# Substitutions in a minibinder against a cupin domain

The binder covers a patch of strands and loops on a cupin type-2 domain-containing protein from leotiomyceta. This surface mixes hydrophobic side chains, charged groups and a glycine-rich loop.

Target sequence: MGPPPSTSTGVPPASTRGLSHPKRFITDHDSEGNAIFSTALPEEIPFQQIPNDAIFSLCYATNESPVLLNDNADINVYSNYLHNLPGVMIPGGTVLRMVDLPPGAISPMHRTVSLDYGVVLEGEIELILDKGATRLMKRGDMSVQRGTIHAWKNVSADGKWARMLYILQECKPLEISGQELGEDYGGLQVPKSQN

Starting binder sequence: GVEEVEAEMRMYRKMYRKQRKRYLDLLKDLREELAEARDAGDDEEAERTQAQIERSEDDLATVIEQEERKFARLRAAKREEEAAEQ

Modelled complex:
Amino acid sequence: MGPPPSTSTGVPPASTRGLSHPKRFITDHDSEGNAIFSTALPEEIPFQQIPNDAIFSLCYATNESPVLLNDNADINVYSNYLHNLPGVMIPGGTVLRMVDLPPGAISPMHRTVSLDYGVVLEGEIELILDKGATRLMKRGDMSVQRGTIHAWKNVSADGKWARMLYILQECKPLEISGQELGEDYGGLQVPKSQN
Amino acid sequence: GVEEVEAEMRMYRKMYRKQRKRYLDLLKDLREELAEARDAGDDEEAERTQAQIERSEDDLATVIEQEERKFARLRAAKREEEAAEQ
């Protein structure tokens, strides 16, 4: 098994899109229980190119709740997902994901059966729902998506890339007027997440 | 490999067909709403609906352009995989 894909596989440095390359600081405990910084994983987040030319980073992931932290169990779960990337949402767990969207790009309309928090970190993003409903989100604005079908459009001026941070957690089945609303990946074949 | 690229192409064809259909259906509905607003003499609603149509037309054009670029890259990737299998 080779190493995970690197920037040499078609993911250019974030500076080429005018964005920072963020760091992620994971904490830990020493044998005496003192809080320290973990050295288990690199502090630079990994980026992967995805099908609609957006650039994703799986920044953390869990596959159970409550989360087991003993013996680096959660770090090991996340590390395994880096070698076998999960789908958009992980049943029973959480996904922390960063997404860089190219200038002017529109994602496919899609839905996951999840509660999704989103925050604009850079640029301006239009959140698009059904029937042409939209909201403009500026840096620092947030979305709370309750299993809704949606698309993201980068509407930043001057050809700028935009950046979103997402946190997804599984929700119980959603019914509207007796009809269950299920997963809809917009025609994409999405890997099945395992826990 | 070549089979993986071909599977990816089939997936994207389905995805873009679905996305284009969503925009075309939306535009049909908005054009009906515009006609109704004009028949009712509701100038403010007609202006709002016309703006929605124009935004949706621009979005559809963007989706079509994204599709064209995606398939250009996928065809190039397929050619590279075919060459590598030589």
């Amino acid at each position: 098994m080779g190493p995970p894909p690197s920037t040499s596989t078609g993911v250019p440095p974030a500076s080429t899109r005018g964005l920072s390359h963020p760091k992620r600081f994971i904490t830990d405990h020493d044998s005496e229980g003192n809080a320290i910084f973990s050295t288990a994983l690199p502090e630079e987040i990994p980026f992967q190119q995805i099908p609609n030319d957006a650039i994703f980073s799986l920044c953390y992931a869990t596959n159970e709740s409550p989360v087991l932290l003993n013996d680096n169990a959660d770090i090991n779960v996340y590390s395994n997902y880096l070698h076998n990337l999960p789908g958009v949402m992980i049943p029973g767990g959480t996904v922390l994901r960063m997404v860089d969207l190219p200038p002017g790009a529109i994602s496919p309309m899609h839905r996951t059966v999840s509660l999704d928090y989103g925050v604009v970190l850079e640029g301006e993003i239009e959140l698009i729902l059904d029937k042409g409903a939209t909201r403009l989100m500026k840096r620092g604005d947030m979305s709370v998506q309750r299993g809704t079908i949606h698309a993201w459009k980068n509407v930043s001026a001057d050809g700028k890339w935009a950046r979103m941070l997402y946190i997804l957690q599984e929700c119980k089945p959603l019914e509207i007027s007796g009809q269950e609303l299920g997963e809809d990946y917009g025609g994409l074949q999405v890997p099945k997440s395992q826990n | 490999g070549v089979e993986e690229v071909e599977a990816e192409m089939r997936m994207y064809r389905k995805m873009y067909r679905k996305q284009r259909k969503r925009y075309l259906d939306l535009l049909k509905d908005l054009r009906e709403e515009l006609a109704e607003a004009r028949d009712a003499g509701d100038d403010e609603e007609a202006e709002r609906t016309q703006a929605q149509i124009e935004r949706s037309e621009d979005d559809l054009a963007t989706v079509i352009e994204q599709e064209e670029r995606k398939f250009a890259r996928l065809r190039a990737a397929k050619r590279e995989e075919e060459a590598a299998e030589q």

The minibinder meets the patch with two helices. Nothing here has been assayed: all structures and effects on binding are a model's predictions. Each round compares one substitution with the reference, the best design so far.

## Round 1: R73K

Judged against the reference, R73K confers no predicted change in binding. On binder helix 2, lysine keeps arginine's positive charge and its salt bridge to target Asp53. The starting design remains the reference.

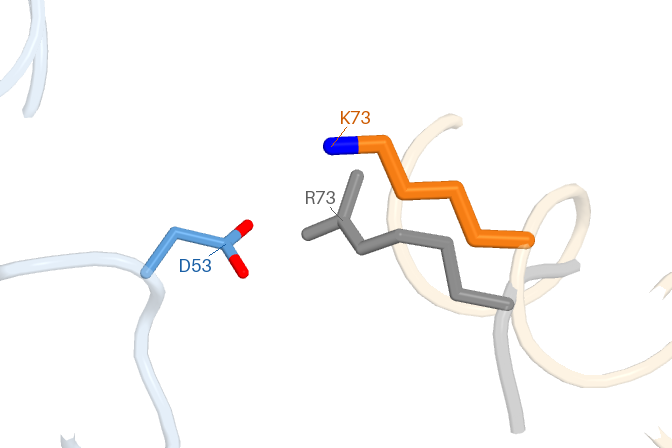
R73K beside target Asp53, with the old side chain gray, the new one orange and the target blue. Each close-up shows one of several predicted models, with close polar atoms joined by dashes; the text goes by what most predictions agree on, which may be fewer bonds.

## Round 2: M15I

With M15I, predicted binding comes out weaker. Met15, on binder helix 1, rests against target Pro108, Gly187 and Leu188, whereas isoleucine only grazes the surface. The shorter, branched side chain probably cannot match methionine's reach, and Met15 stays.

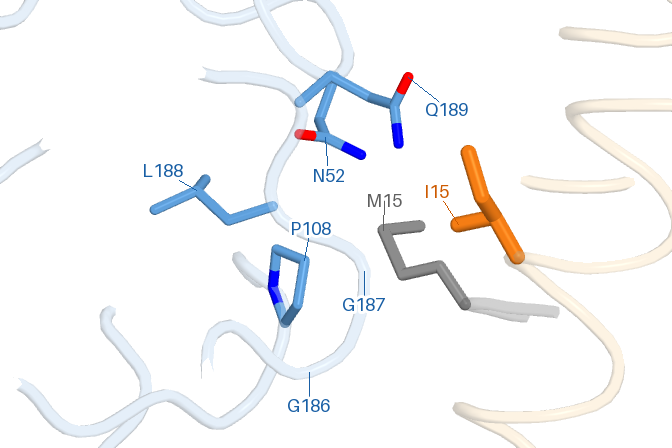
M15I with target Pro108, Gly187, Leu188 and nearby residues.

## Round 3: R73Q

Per the model, binding after R73Q moves neither up nor down. Neutral glutamine gives up the salt bridge to target Asp53, which suggests that this pairing contributes little. The reference keeps arginine.

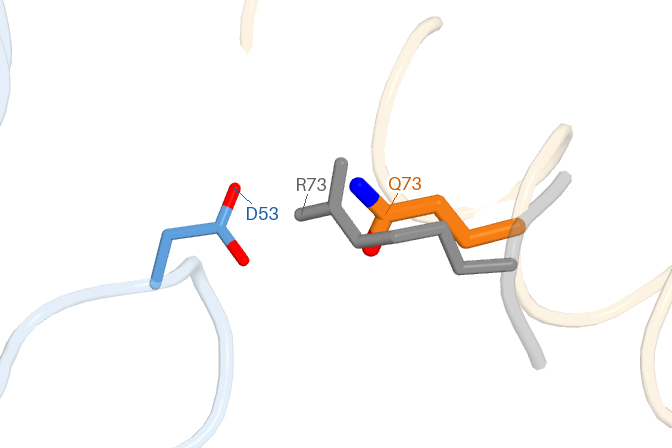
R73Q beside target Asp53.

## Round 4: Y12L

Y12L is predicted to be a roughly neutral change. Tyrosine on binder helix 1 lies against target Pro51 and Leu188, while leucine merely brushes the proline. A new hydrogen bond from binder Gln19 to the backbone of target Gly186 may offset the loss. The reference is unchanged.

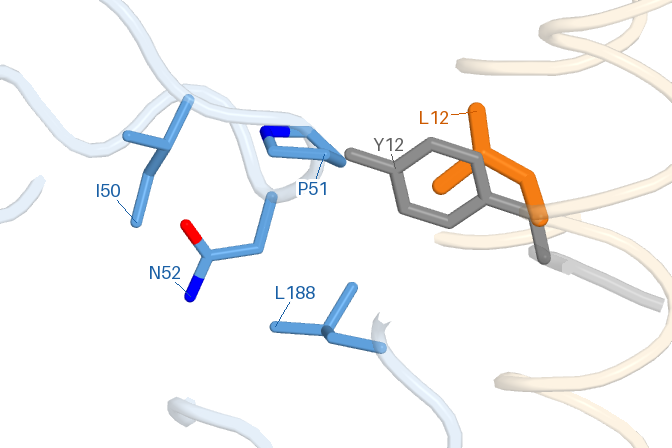
Y12L with target Ile50, Pro51, Asn52 and Leu188.

## Round 5: K18V

Modelled target engagement improves with K18V. Lysine on binder helix 1 forms a salt bridge with target Asp184 and touches Gly186. Valine loses the bridge but sits against both Gly186 and Gly187.

Glycines leave a loop's backbone accessible, so a compact nonpolar side chain may fit well here. Binder Gln19 and Arg22 also gain hydrogen bonds to the target backbone, at Gly186 and Met109 respectively. K18V is carried forward.

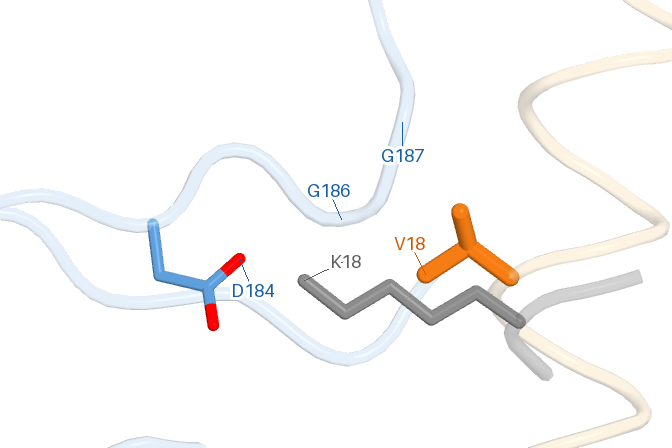
K18V with target Asp184, Gly186 and Gly187.

## Round 6: Q66H

Q66H renders the binder less potent in the prediction. Like glutamine at this helix 2 position, histidine touches target Ala105 and hydrogen-bonds to the Ile106 backbone, so local contacts do not explain the decline. Salt bridges lost elsewhere, from binder Glu33 to target Lys131 and binder Lys70 to target Asp53, may contribute. Glutamine is retained.

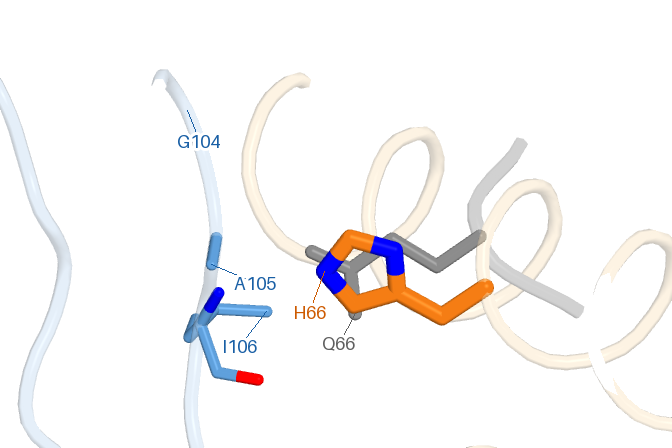
Q66H with target Gly104, Ala105 and Ile106.

## Round 7: Q19I

Against the reference, Q19I confers greatly diminished predicted binding. Gln19, on binder helix 1, nestles against target Pro108 and Met109 and hydrogen-bonds to the backbone of Met109 and Gly186. Isoleucine keeps only the proline contact. Its side chain cannot form hydrogen bonds, a likely cause of the decline, and it is set aside.

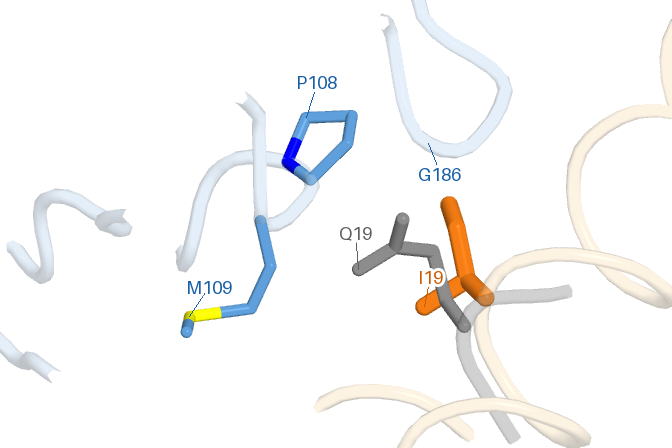
Q19I with target Pro108, Met109 and Gly186.

## Round 8: R55N

With R55N, computed binding comes out about equal to the reference. Arginine on binder helix 2 only skims target Glu126, Gly132 and Thr134, and asparagine makes no lasting contact. There is apparently little to lose, and the reference stands.

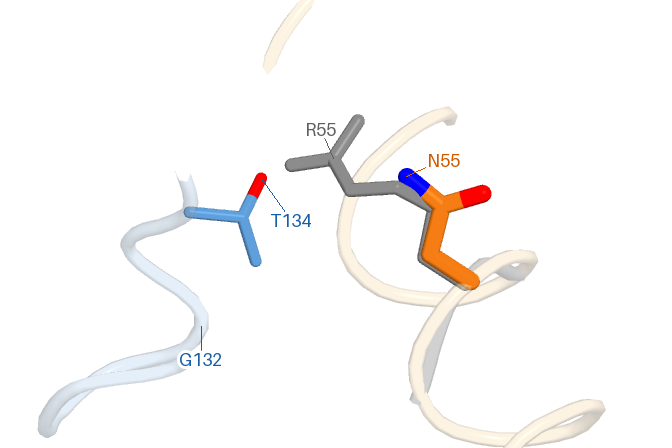
R55N with target Gly132 and Thr134.

## Round 9: V63K

Per the model, binding after V63K moves sharply downward. Valine on binder helix 2 lightly touches target Ile106, while lysine hydrogen-bonds to that residue's backbone. This gain does not explain the result, though placing a long, charged side chain beside a hydrophobic one may cost more than the bond returns. Valine stays.

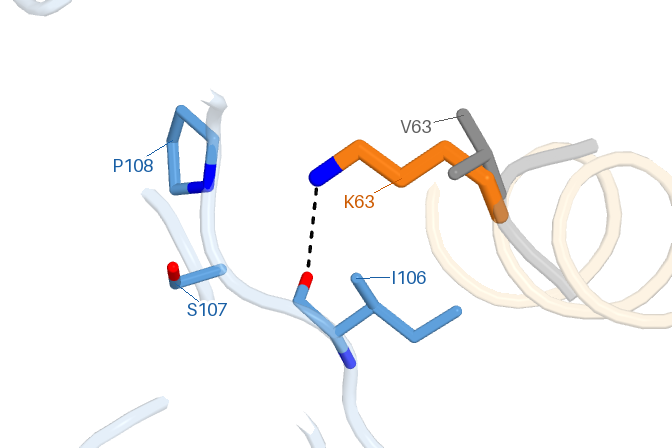
V63K with target Ile106, Ser107 and Pro108.

## Round 10: Q19Y

Q19Y is expected to give a worse binder. The ring lies against target Pro108, Gly186 and Gly187, but glutamine's bonds to the target backbone disappear, and binder Met15 loses some packing. Tyrosine and isoleucine both forfeit those bonds, supporting the inference that glutamine's amide matters. The reference keeps Gln19.

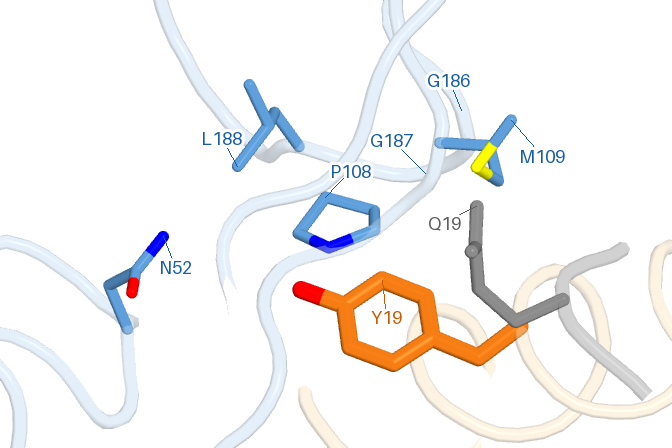
Q19Y with target Pro108, Met109, Gly186, Gly187 and nearby residues.

## Round 11: T62A

Predicted target engagement with T62A is comparable to the reference. Threonine on binder helix 2 leans on target Ile106, which alanine scarcely reaches. Binder Val63 now packs against that isoleucine, perhaps compensating. The substitution is not adopted.

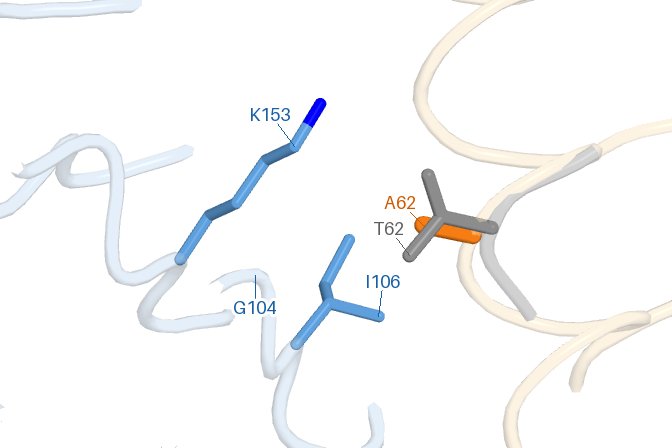
T62A with target Gly104, Ile106 and Lys153.

## Round 12: K21R

K21R leaves the binder neither more nor less potent in the model. Neither side chain at this helix 1 position makes sustained contact with the target, and the charge is conserved. Lysine remains.

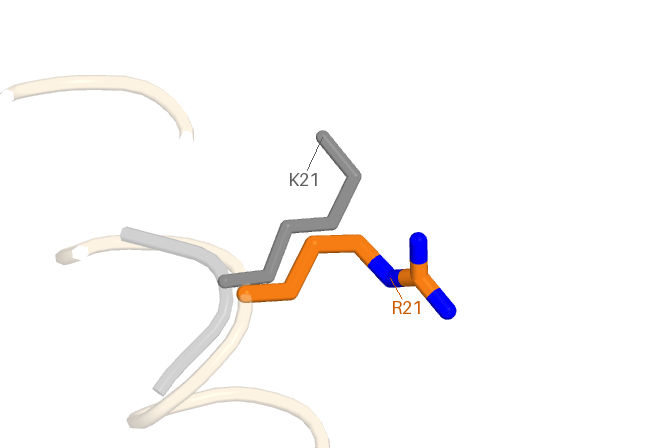
K21R, with no target residue close enough to be drawn.

## Round 13: D59H

Judged against the reference, D59H confers improved predicted binding. Aspartate on binder helix 2 forms a salt bridge with target Lys153 but sits near the negative charge of Glu126. Histidine hydrogen-bonds to that glutamate and extends the packing from target Ile106 to Ile128.

Relief of repulsion and broader packing probably both help. Target Lys153 also finds new partners in binder Asp58 and Thr62. D59H joins K18V in the reference.

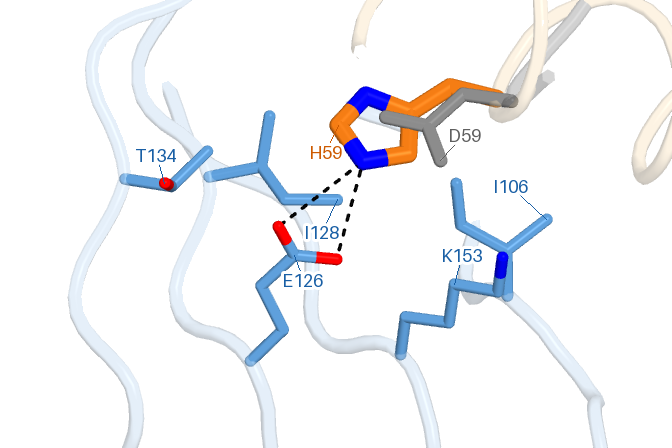
D59H with target Ile106, Glu126, Ile128 and Lys153.

## Round 14: R22H

With R22H, modelled binding comes out about the same. Histidine on binder helix 1 loses arginine's salt bridge to target Asp184 and its hydrogen bond to the Met109 backbone. It still rests on Met109 and adds contact with target Asp130, which may balance the exchange. Arginine is kept.

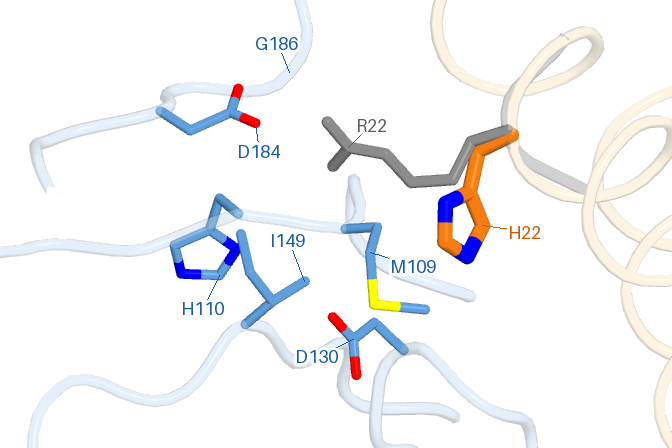
R22H with target Met109, Asp130, Asp184 and nearby residues.

## Round 15: Q52T

Per the model, binding after Q52T moves upward. Glutamine on binder helix 2 hydrogen-bonds to the backbone of target Lys131. Threonine instead sits against target Gly132, whose backbone gains a hydrogen bond from binder Arg55. The shorter side chain may let this region fit more snugly. Q52T enters the reference.

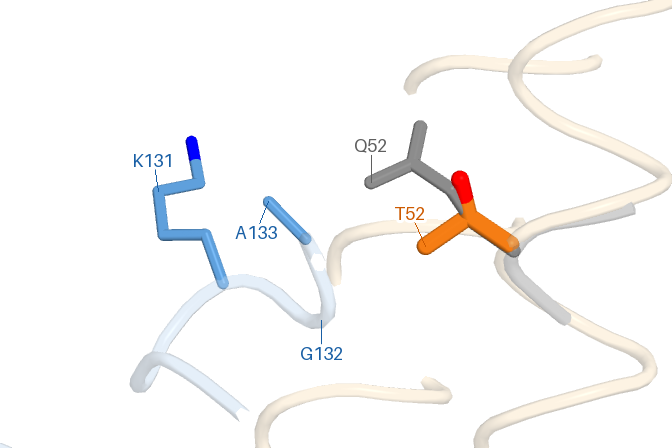
Q52T with target Lys131, Gly132 and Ala133.

## Round 16: K14H

K14H is probably neutral, according to the model. Histidine on binder helix 1 settles against target Gly187, which lysine only grazes, but the closer contact brings no evident benefit. The reference keeps lysine.

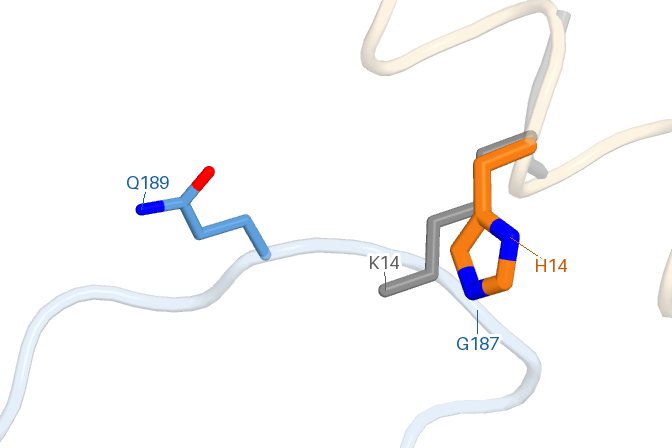
K14H with target Gly187 and Gln189.

## Round 17: T62A

On the updated reference, T62A leaves predicted target engagement comparable. Binder Thr62 now contacts target Ile106 and hydrogen-bonds to Lys153, while alanine hardly touches either. Binder Asp58 also loses its salt bridge to that lysine, suggesting that these interactions are dispensable. Threonine stays.

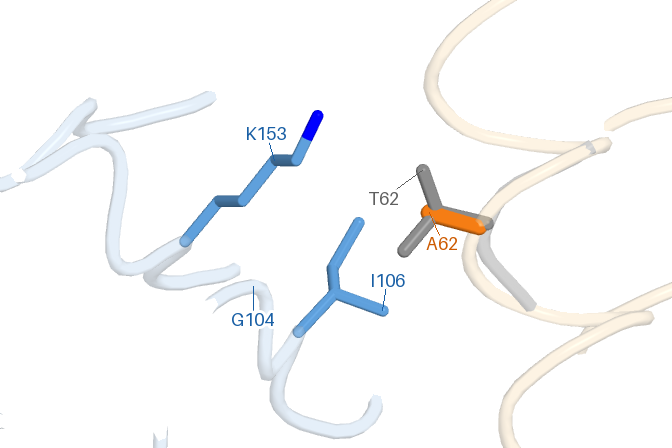
T62A in the updated reference, with target Gly104, Ile106 and Lys153.

## The best design: K18V, Q52T and D59H

The best design of the series combines these three substitutions. It is predicted to bind far better than the starting design, and its interface is modelled with confidence.

Final binder sequence: GVEEVEAEMRMYRKMYRVQRKRYLDLLKDLREELAEARDAGDDEEAERTQATIERSEDHLATVIEQEERKFARLRAAKREEEAAEQ

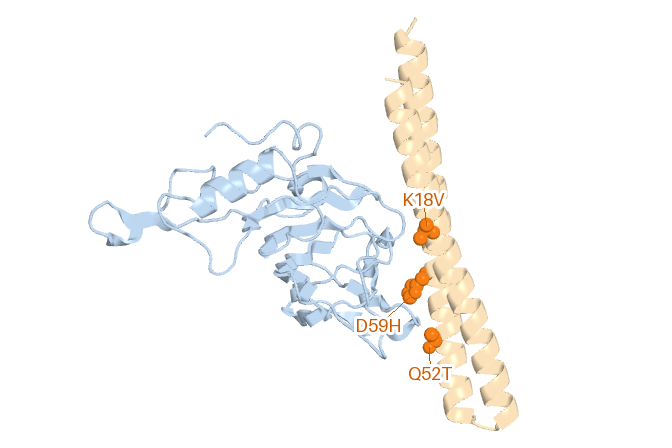
The final complex, with the target pale blue, the binder pale orange and the K18V, Q52T and D59H side chains as orange spheres.

## What this target wants from a binder

On binder helix 1, the predictions favor side chains that fit the target's loops. These are a long, flexible methionine at position 15 against target Pro108 and Leu188, a compact valine at 18 against Gly186 and Gly187, and a glutamine at 19 that bonds to the target backbone.

On binder helix 2, they favor a small threonine at 52 beside target Gly132, histidine at 59 to span Ile106 and Ile128 while bonding to Glu126, valine over lysine at 63, and glutamine over histidine at 66. Binder positions 12, 14, 21, 22, 55, 62 and 73 tolerate the substitutions tried, even some that remove a salt bridge.

The predictions argue against isoleucine at binder position 15, trading the amide at 19 for a hydrophobic or aromatic group, an acid facing target Glu126, and a lysine crowded against target Ile106.